# Side-chain changes in a minibinder for ribosomal protein eL27

The starting design was a three-helix minibinder of 75 residues, modelled against eL27, a protein of the large subunit of the eukaryotic ribosome.

Target sequence: MSSRTTRESRETSLRPQISGRGHGQINKMGKIMRPNKVVLILSGKYAGRKAVIVKNNDEGTPDKQYGHALVAGIDRYPRKVTRKMGKKKITKHNKIKPFLKVYNYNHLMPTRYMVEIQFDKSVVNKETWKDPAKRRKSRREVKAKFEERYKTRKNPWFFQKLRF

Starting binder sequence: SPEFMELLEQVAKAFRQAYNVNEIPEGTDRAYQIWDRMLADMQQAEDAGQDSLETKKAILQEALRKLRDLYAELQ

Backbone model:
Amino acid sequence: MSSRTTRESRETSLRPQISGRGHGQINKMGKIMRPNKVVLILSGKYAGRKAVIVKNNDEGTPDKQYGHALVAGIDRYPRKVTRKMGKKKITKHNKIKPFLKVYNYNHLMPTRYMVEIQFDKSVVNKETWKDPAKRRKSRREVKAKFEERYKTRKNPWFFQKLRF
Amino acid sequence: SPEFMELLEQVAKAFRQAYNVNEIPEGTDRAYQIWDRMLADMQQAEDAGQDSLETKKAILQEALRKLRDLYAELQ
Repeated sequence: MSSRTTRESRETSLRPQISGRGHGQINKMGKIMRPNKVVLILSGKYAGRKAVIVKNNDEGTPDKQYGHALVAGIDRYPRKVTRKMGKKKITKHNKIKPFLKVYNYNHLMPTRYMVEIQFDKSVVNKETWKDPAKRRKSRREVKAKFEERYKTRKNPWFFQKLRF
Repeated sequence: SPEFMELLEQVAKAFRQAYNVNEIPEGTDRAYQIWDRMLADMQQAEDAGQDSLETKKAILQEALRKLRDLYAELQ
């Protein structure tokens, strides 16, 4: 009874050979959904919006037994800023309206883009999202971090609305 | 555009099918390359000012076809 389980190097192999069932040795570098990954929202109120994964749960949790992720996304995108603008107009154009929501992986499309933003984990997490008072604080933290990042002019693709 | 979002959702389903088939990392890498190419084509169209809805739909339809072909190959 030969096993068909064969493992090949990912650097050189076209077909890594993990077969059978009951083994969980998935290459962690092969995970698509990870923190700081930019995703597109596929359904719901925010369909078409870009978001960054804050926390992923590939195997689920007791309350959500499917792959899911907390994402911080952009509801209202910032507007372009030019060198000719006055300080007051630049401040208006840098404004971002964020959202924070948990999505089933089925409603997320991963992209090649990463945005490295350090959120305060005590403020931005699944539990604070459920409490209205804490959710407002969470959104304020996300807003501040997004606007700070936008002002550096890094990650232009993330801050640009997809035109559908 | 509801039609565009439905097509995008179909692409995502086809990706997940190709990604999860027998947990073969080669299939995952190829599916990811198709998605990455699709997004690159979207970006190129936007950069060139040729990002009409019809152009974007065609890009998605091509990715969908490639992902479905990949899934059939990996079965």

All structures and binding effects described here were computed rather than measured, and they may be mistaken.

The binder's first helix laid Phe4, Met5 and Leu8 against a largely hydrophobic target surface that included Leu42, Met109 and the terminal Phe164. Farther along, binder Phe15 and Tyr19 met target Ile32. From the second helix, Trp35 rested on target Met109 and Pro110, and Gln43 hydrogen-bonded to target Trp157. Binder Asp51 and Lys56 both engaged target Arg163.

Each mutant was made from, and compared with, the best design up to that point, called the parent sequence.

## The first helix and the loop that follows it

The first mutation, F4A, removed a ring that had leaned on target Phe164. With it, binding was predicted to strengthen greatly, and the mutant became the parent sequence. Ala4 still touched Phe164, but the binder shifted. Its Trp35 reached target Leu40 and its Met42 reached target Leu162 and Phe164, while its Phe15 left target Ile32. The bulky ring had probably kept other side chains from settling onto the target.

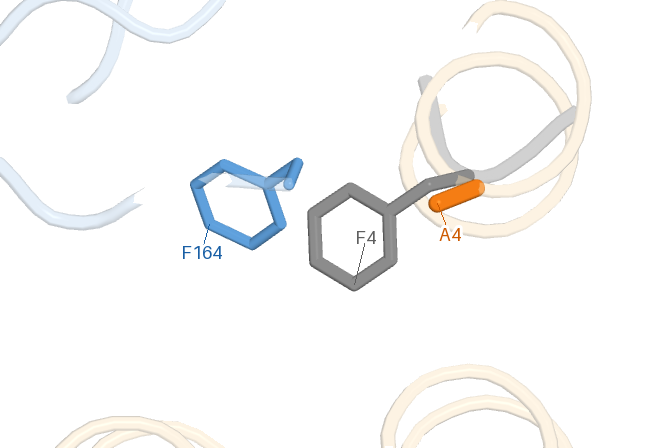
F4A beside target Phe164, with the old side chain in gray, the new one in orange and the target in blue. Only one of the repeated predictions is pictured each time, with dashes for its possible hydrogen bonds; the text counts only contacts that most of the models share.

V21S and E23W replaced two residues that only grazed the target, Val21 at Lys28 and Glu23 at Arg21 and Lys28. By the model's reckoning, this mutant bound about as well as the parent sequence, which was retained. Ser21 had no stable partner and Trp23 merely brushed target Lys28. A large ring presumably adds little unless it finds a surface to cover.

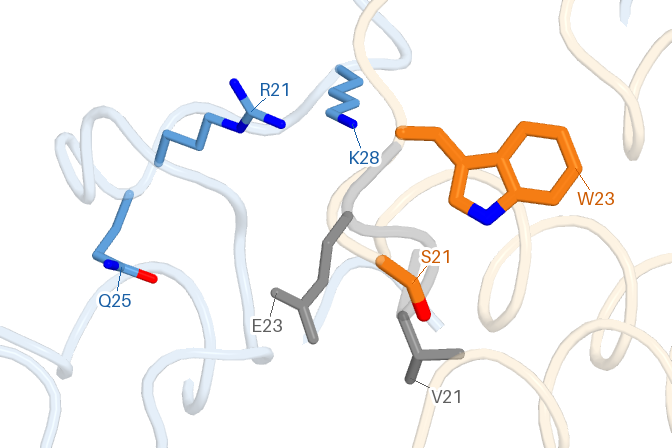
E23W and V21S with target Arg21, Gln25 and Lys28.

N20H and Q43V came next. Binder Asn20 had lightly touched target Lys28 and Met29, and binder Gln43 now only skimmed the patch around target Trp157. The mutant was predicted to bind worse and was set aside. His20 hydrogen-bonded to the backbone of target Gln25, but binder Leu39 lost target Thr111 and binder Met42 lost target Leu162. Valine, which is β-branched and less comfortable in helices, may have disturbed these neighbours, although neither mutation was tested alone.

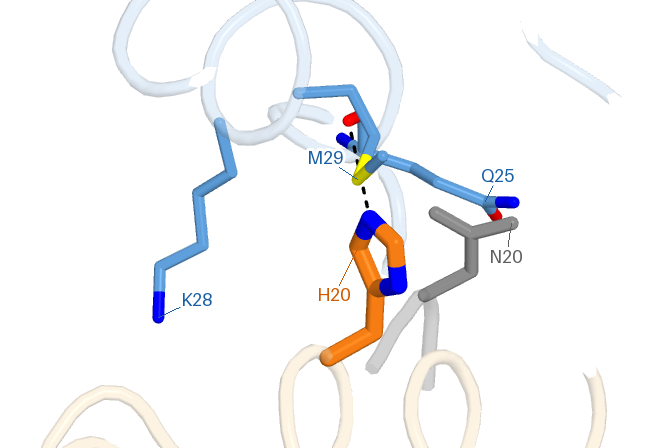
N20H with target Gln25, Lys28 and Met29.

L8Y was paired with I24N. Binder Leu8 had nestled against target Leu42 and Phe164, whereas Ile24 had no lasting target contact. With both mutations applied, binding was expected to weaken sharply, and neither was kept. The binder could no longer be placed with confidence, so no new contacts could be read. Tyrosine may have been too large or polar for the leucine's site, though an effect of Asn24 on the loop could not be excluded.

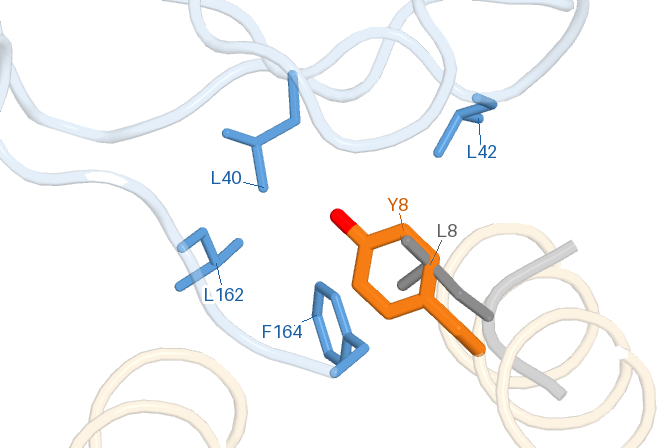
L8Y with target Leu40, Leu42, Leu162 and Phe164.

## The target's C-terminal tail and its Lys28 region

E46Q replaced the carboxylate of a glutamate lying against target Arg163 with an amide. The model rated this mutant a stronger binder, and it became the parent sequence. Gln46 hydrogen-bonded to the backbone of target Lys161 and Arg163 and touched Leu162, while binder Tyr32 gained a bond to the backbone of target Arg112. An amide can donate as well as accept hydrogen bonds, which probably suited the exposed backbone of the tail.

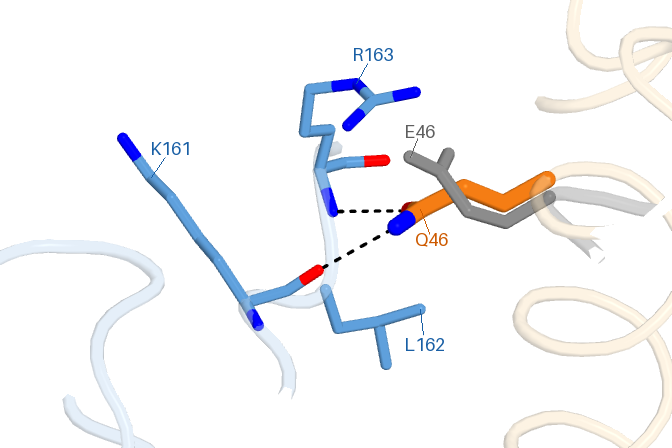
E46Q with target Lys161, Leu162 and Arg163.

Y19E and Q43F altered two separate sites. Binder Tyr19 had rested on target Lys28 and Ile32, and Gln43 had hydrogen-bonded to target Trp157 and touched Leu162. The modelled interface bound worse, so the parent sequence stood. Glu19 kept only glancing contacts, and Phe43 lay against target Trp157 and Gln160 without the hydrogen bond. Losing either the ring at position 19 or the amide at position 43 could have been responsible.

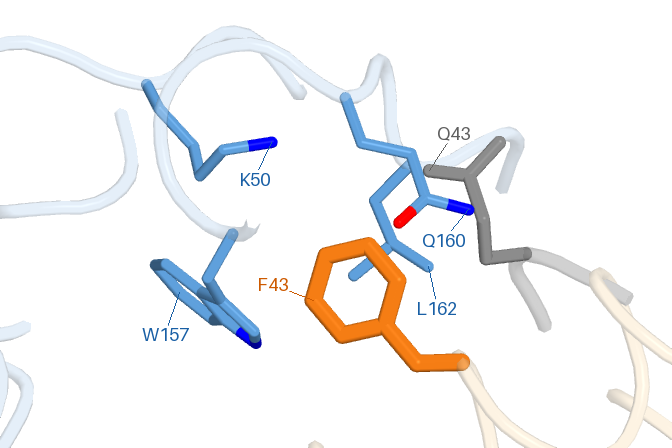
Q43F with target Lys50, Trp157, Gln160 and Leu162.

N22A and T28E changed two binder residues with no persistent target contact. Together they were predicted to strengthen binding, and both were carried forward. The Ala22 backbone hydrogen-bonded to target Lys28, and Glu28 formed a salt bridge with the same lysine. Binder Arg16 meanwhile met target Met29 and gave up bonds to the backbone of target Tyr105 and Leu108. Securing the lysine probably outweighed those losses, but the credit could not be divided between the mutations.

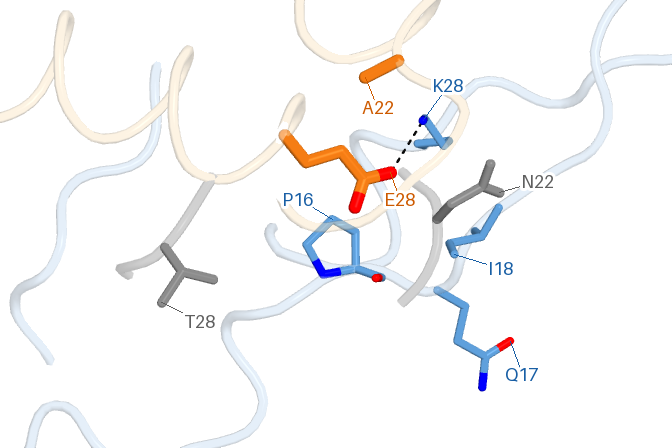
T28E and N22A with target Pro16, Gln17, Ile18 and Lys28, the old binder laid onto the new pose.

L39F was combined with the reversion Q46E. Binder Leu39 had touched target Thr111, and Gln46 had held the backbone of the target's tail. By the model's reckoning, this was a far weaker binder than the parent sequence, and it was dropped. Phe39 met target Leu40 and Leu162, binder Trp35 lost Leu40, and Glu46 scarcely reached target Arg163. Given the earlier E46Q result, losing the amide probably explained part of the decline, and crowding by the new ring may have added to it.

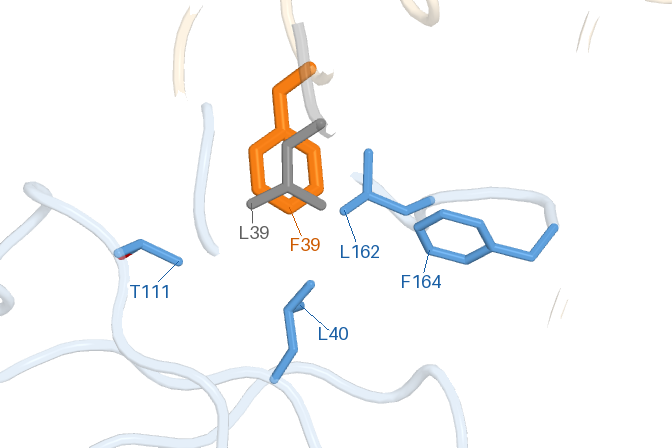
L39F with target Leu40, Thr111, Leu162 and Phe164.

## The central face and its margins

D29E lengthened an acidic side chain that had no steady partner on the target. The interface was computed to bind essentially no differently, so Asp29 stayed. Glu29 formed a salt bridge with target Arg112, but binder Arg16 and Tyr32 lost bonds to the backbone of target Asn106 and Thr111, respectively. Gains and losses may have cancelled, and surface salt bridges often yield little because water competes for both charges.

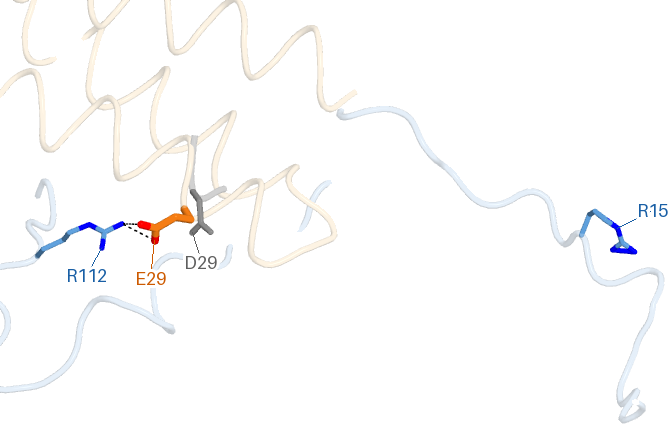
D29E with target Arg15 and Arg112.

E28D and Q46I replaced the glutamate paired with target Lys28 and the glutamine bonded to the target's tail. Binding was expected to weaken greatly, and the mutant was discarded. The shorter Asp28 lost the salt bridge despite keeping its charge. Ile46 touched target Leu162, but its side chain could form no hydrogen bonds. Two polar attachments thus disappeared together, and either or both may have mattered.

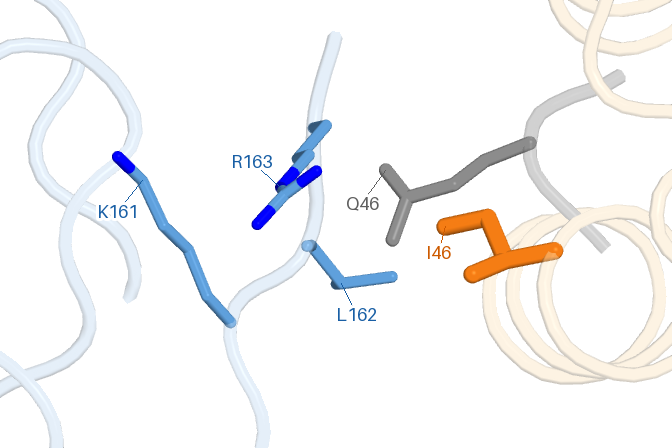
Q46I with target Lys161, Leu162 and Arg163.

M5I and R16I both fell in the first helix. Binder Met5 had spanned target Leu42, Ala47, Gly48 and Phe164, while Arg16 had touched target Met29 and bonded to the backbone of target Asn106. The model judged this mutant a weaker binder, leaving the parent sequence in place. Ile5 kept only Ala47 and Phe164, and Ile16 met target Met29 and Pro110 without the hydrogen bond. Isoleucine probably lacked the reach needed at one or both sites.

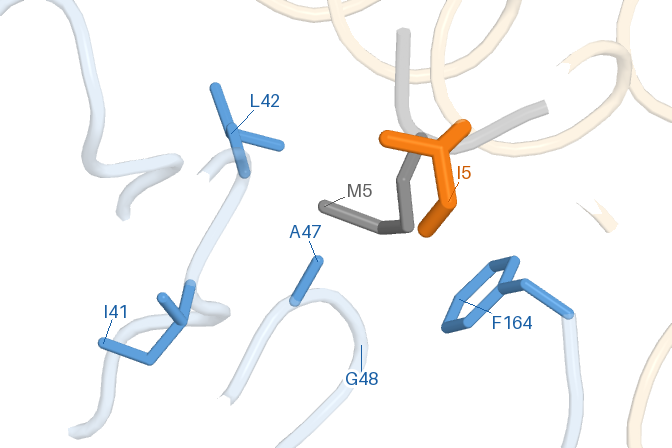
M5I with target Ile41, Leu42, Ala47, Gly48 and Phe164.

Y32W and W35A in effect moved a tryptophan by one helical turn. Binder Tyr32 had bonded to the backbone of target Thr111, and Trp35 had covered target Leu40 and Met109 while bonding to the Pro110 backbone. The new interface was predicted to bind better, and both mutations entered the parent sequence. Trp32 spread across target Ile32, Pro110, Thr111 and Arg112, whereas Ala35 hardly met the target. Binder Phe15 gained target Pro110, Leu39 gained target Trp157, and Asp29 formed a salt bridge with target Arg112. The alanine may have made room for this arrangement, but only the pair was tested.

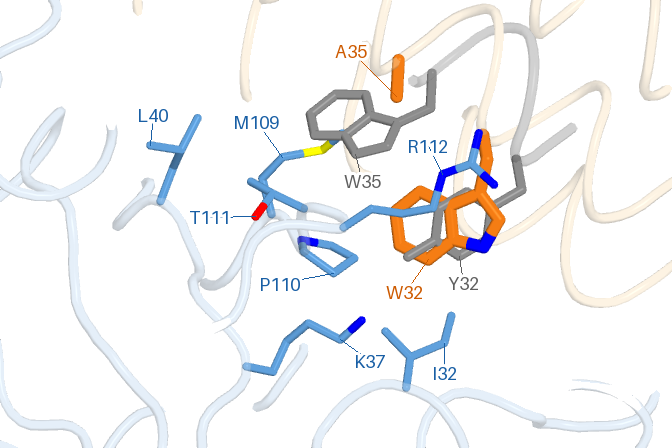
Y32W and W35A with target Ile32, Leu40, Met109, Pro110, Thr111 and Arg112.

Y19F removed the hydroxyl from a ring lying against target Lys28, Met29 and Ile32. Binding was expected to persist nearly unchanged, and Tyr19 was retained. Phe19 kept the same partners, including a hydrogen bond from its own backbone to target Lys28. The hydroxyl therefore seemed dispensable.

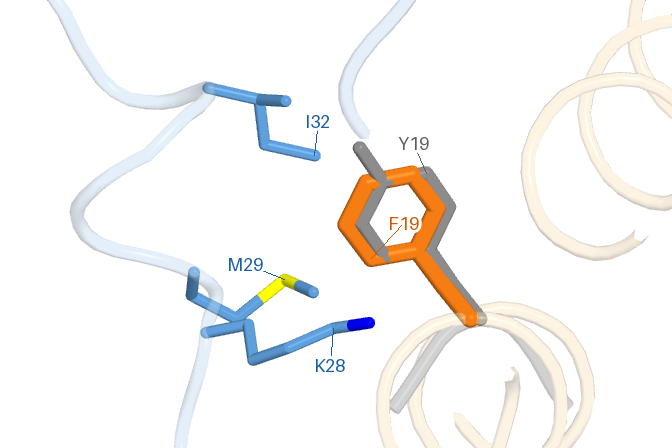
Y19F with target Lys28, Met29 and Ile32.

P25D was paired with W32Q. Binder Pro25 had no stable target contact, while Trp32 had covered target Ile32 and Pro110 through Arg112. By the model's reckoning, the mutant was a much weaker binder, and it was not kept. Asp25 found no partner, and Gln32 made only a hydrogen bond to the backbone of target Pro110. The binder shifted, and the start of its chain lost contacts with target Phe164 and Leu42. Removal of the broad indole ring was the likelier cause, although replacing the proline could have contributed.

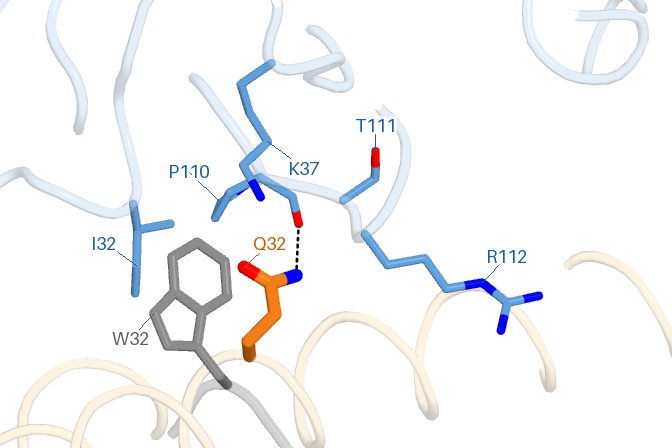
W32Q with target Ile32, Lys37, Pro110, Thr111 and Arg112.

## Around target Phe164 and Leu42

P25E and K56M replaced that same proline and a lysine that had touched target Phe164 and bonded to its backbone. The modelled interface bound about as well as before, so the parent sequence was unchanged. Glu25 made no lasting contact, and Met56 stayed against Phe164 without the hydrogen bond. The hydrocarbon portion of the lysine may have been what counted, or a bond gained between binder Gln43 and target Trp157 may have compensated.

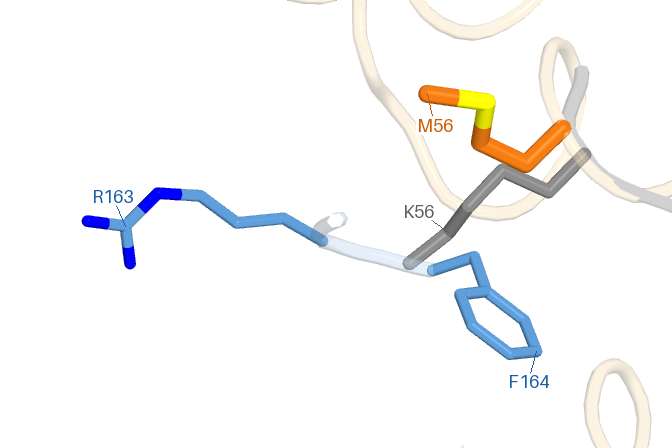
K56M with target Arg163 and Phe164.

E9Y replaced a glutamate that just brushed target Leu42. Binding was predicted to remain much the same, and Glu9 was kept. Tyr9 settled against Leu42, and binder Glu28 gained a salt bridge with target Lys31. The contacts did not explain why these additions brought no benefit.

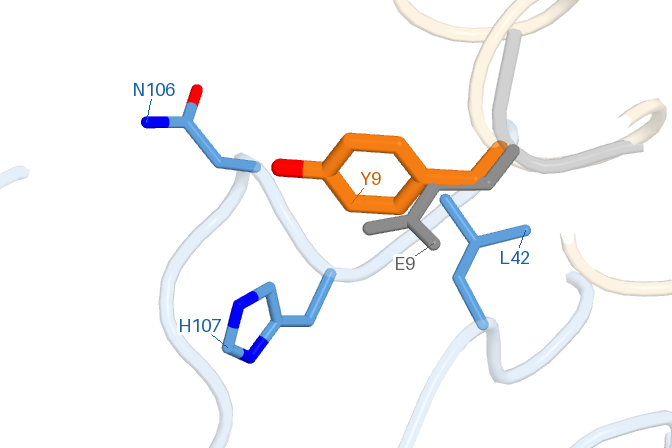
E9Y with target Leu42, Asn106 and His107.

## The interface as a whole

The best design carried F4A, N22A, T28E, Y32W, W35A and E46Q. It was predicted to bind far better than the starting design, with a confidently modelled interface.

Final binder sequence: SPEAMELLEQVAKAFRQAYNVAEIPEGEDRAWQIADRMLADMQQAQDAGQDSLETKKAILQEALRKLRDLYAELQ

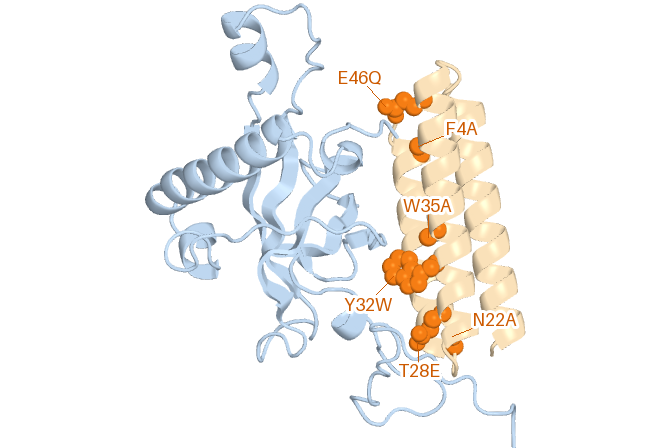
The final complex, with the target in pale blue, the binder in pale orange and side chains that differ from the start as orange spheres.

Around target Leu42 and Phe164, the predictions favored a small residue at binder position 4 beside Met5 and Leu8. At the target's tail they favored Gln46, whose amide could bond to the backbone. The preferences at positions 4 and 46 were the clearest, because single mutations isolated them.

Paired mutants suggested that the model also preferred binder Trp32 with Ala35 over target Pro110 through Arg112, and binder Glu28 with Ala22 at target Lys28. Either tyrosine or phenylalanine served at binder position 19.

The predictions disfavored phenylalanine at position 4 and glutamate at 46. They also disfavored mutants that put rings at 8 or 39, isoleucine at 5, 16 or 46, or aspartate at 28, and those that replaced Gln43 or removed the rings at 19 or 32, although each of these changes came with a second mutation. Added contacts at positions 9 and 29 brought no predicted advantage.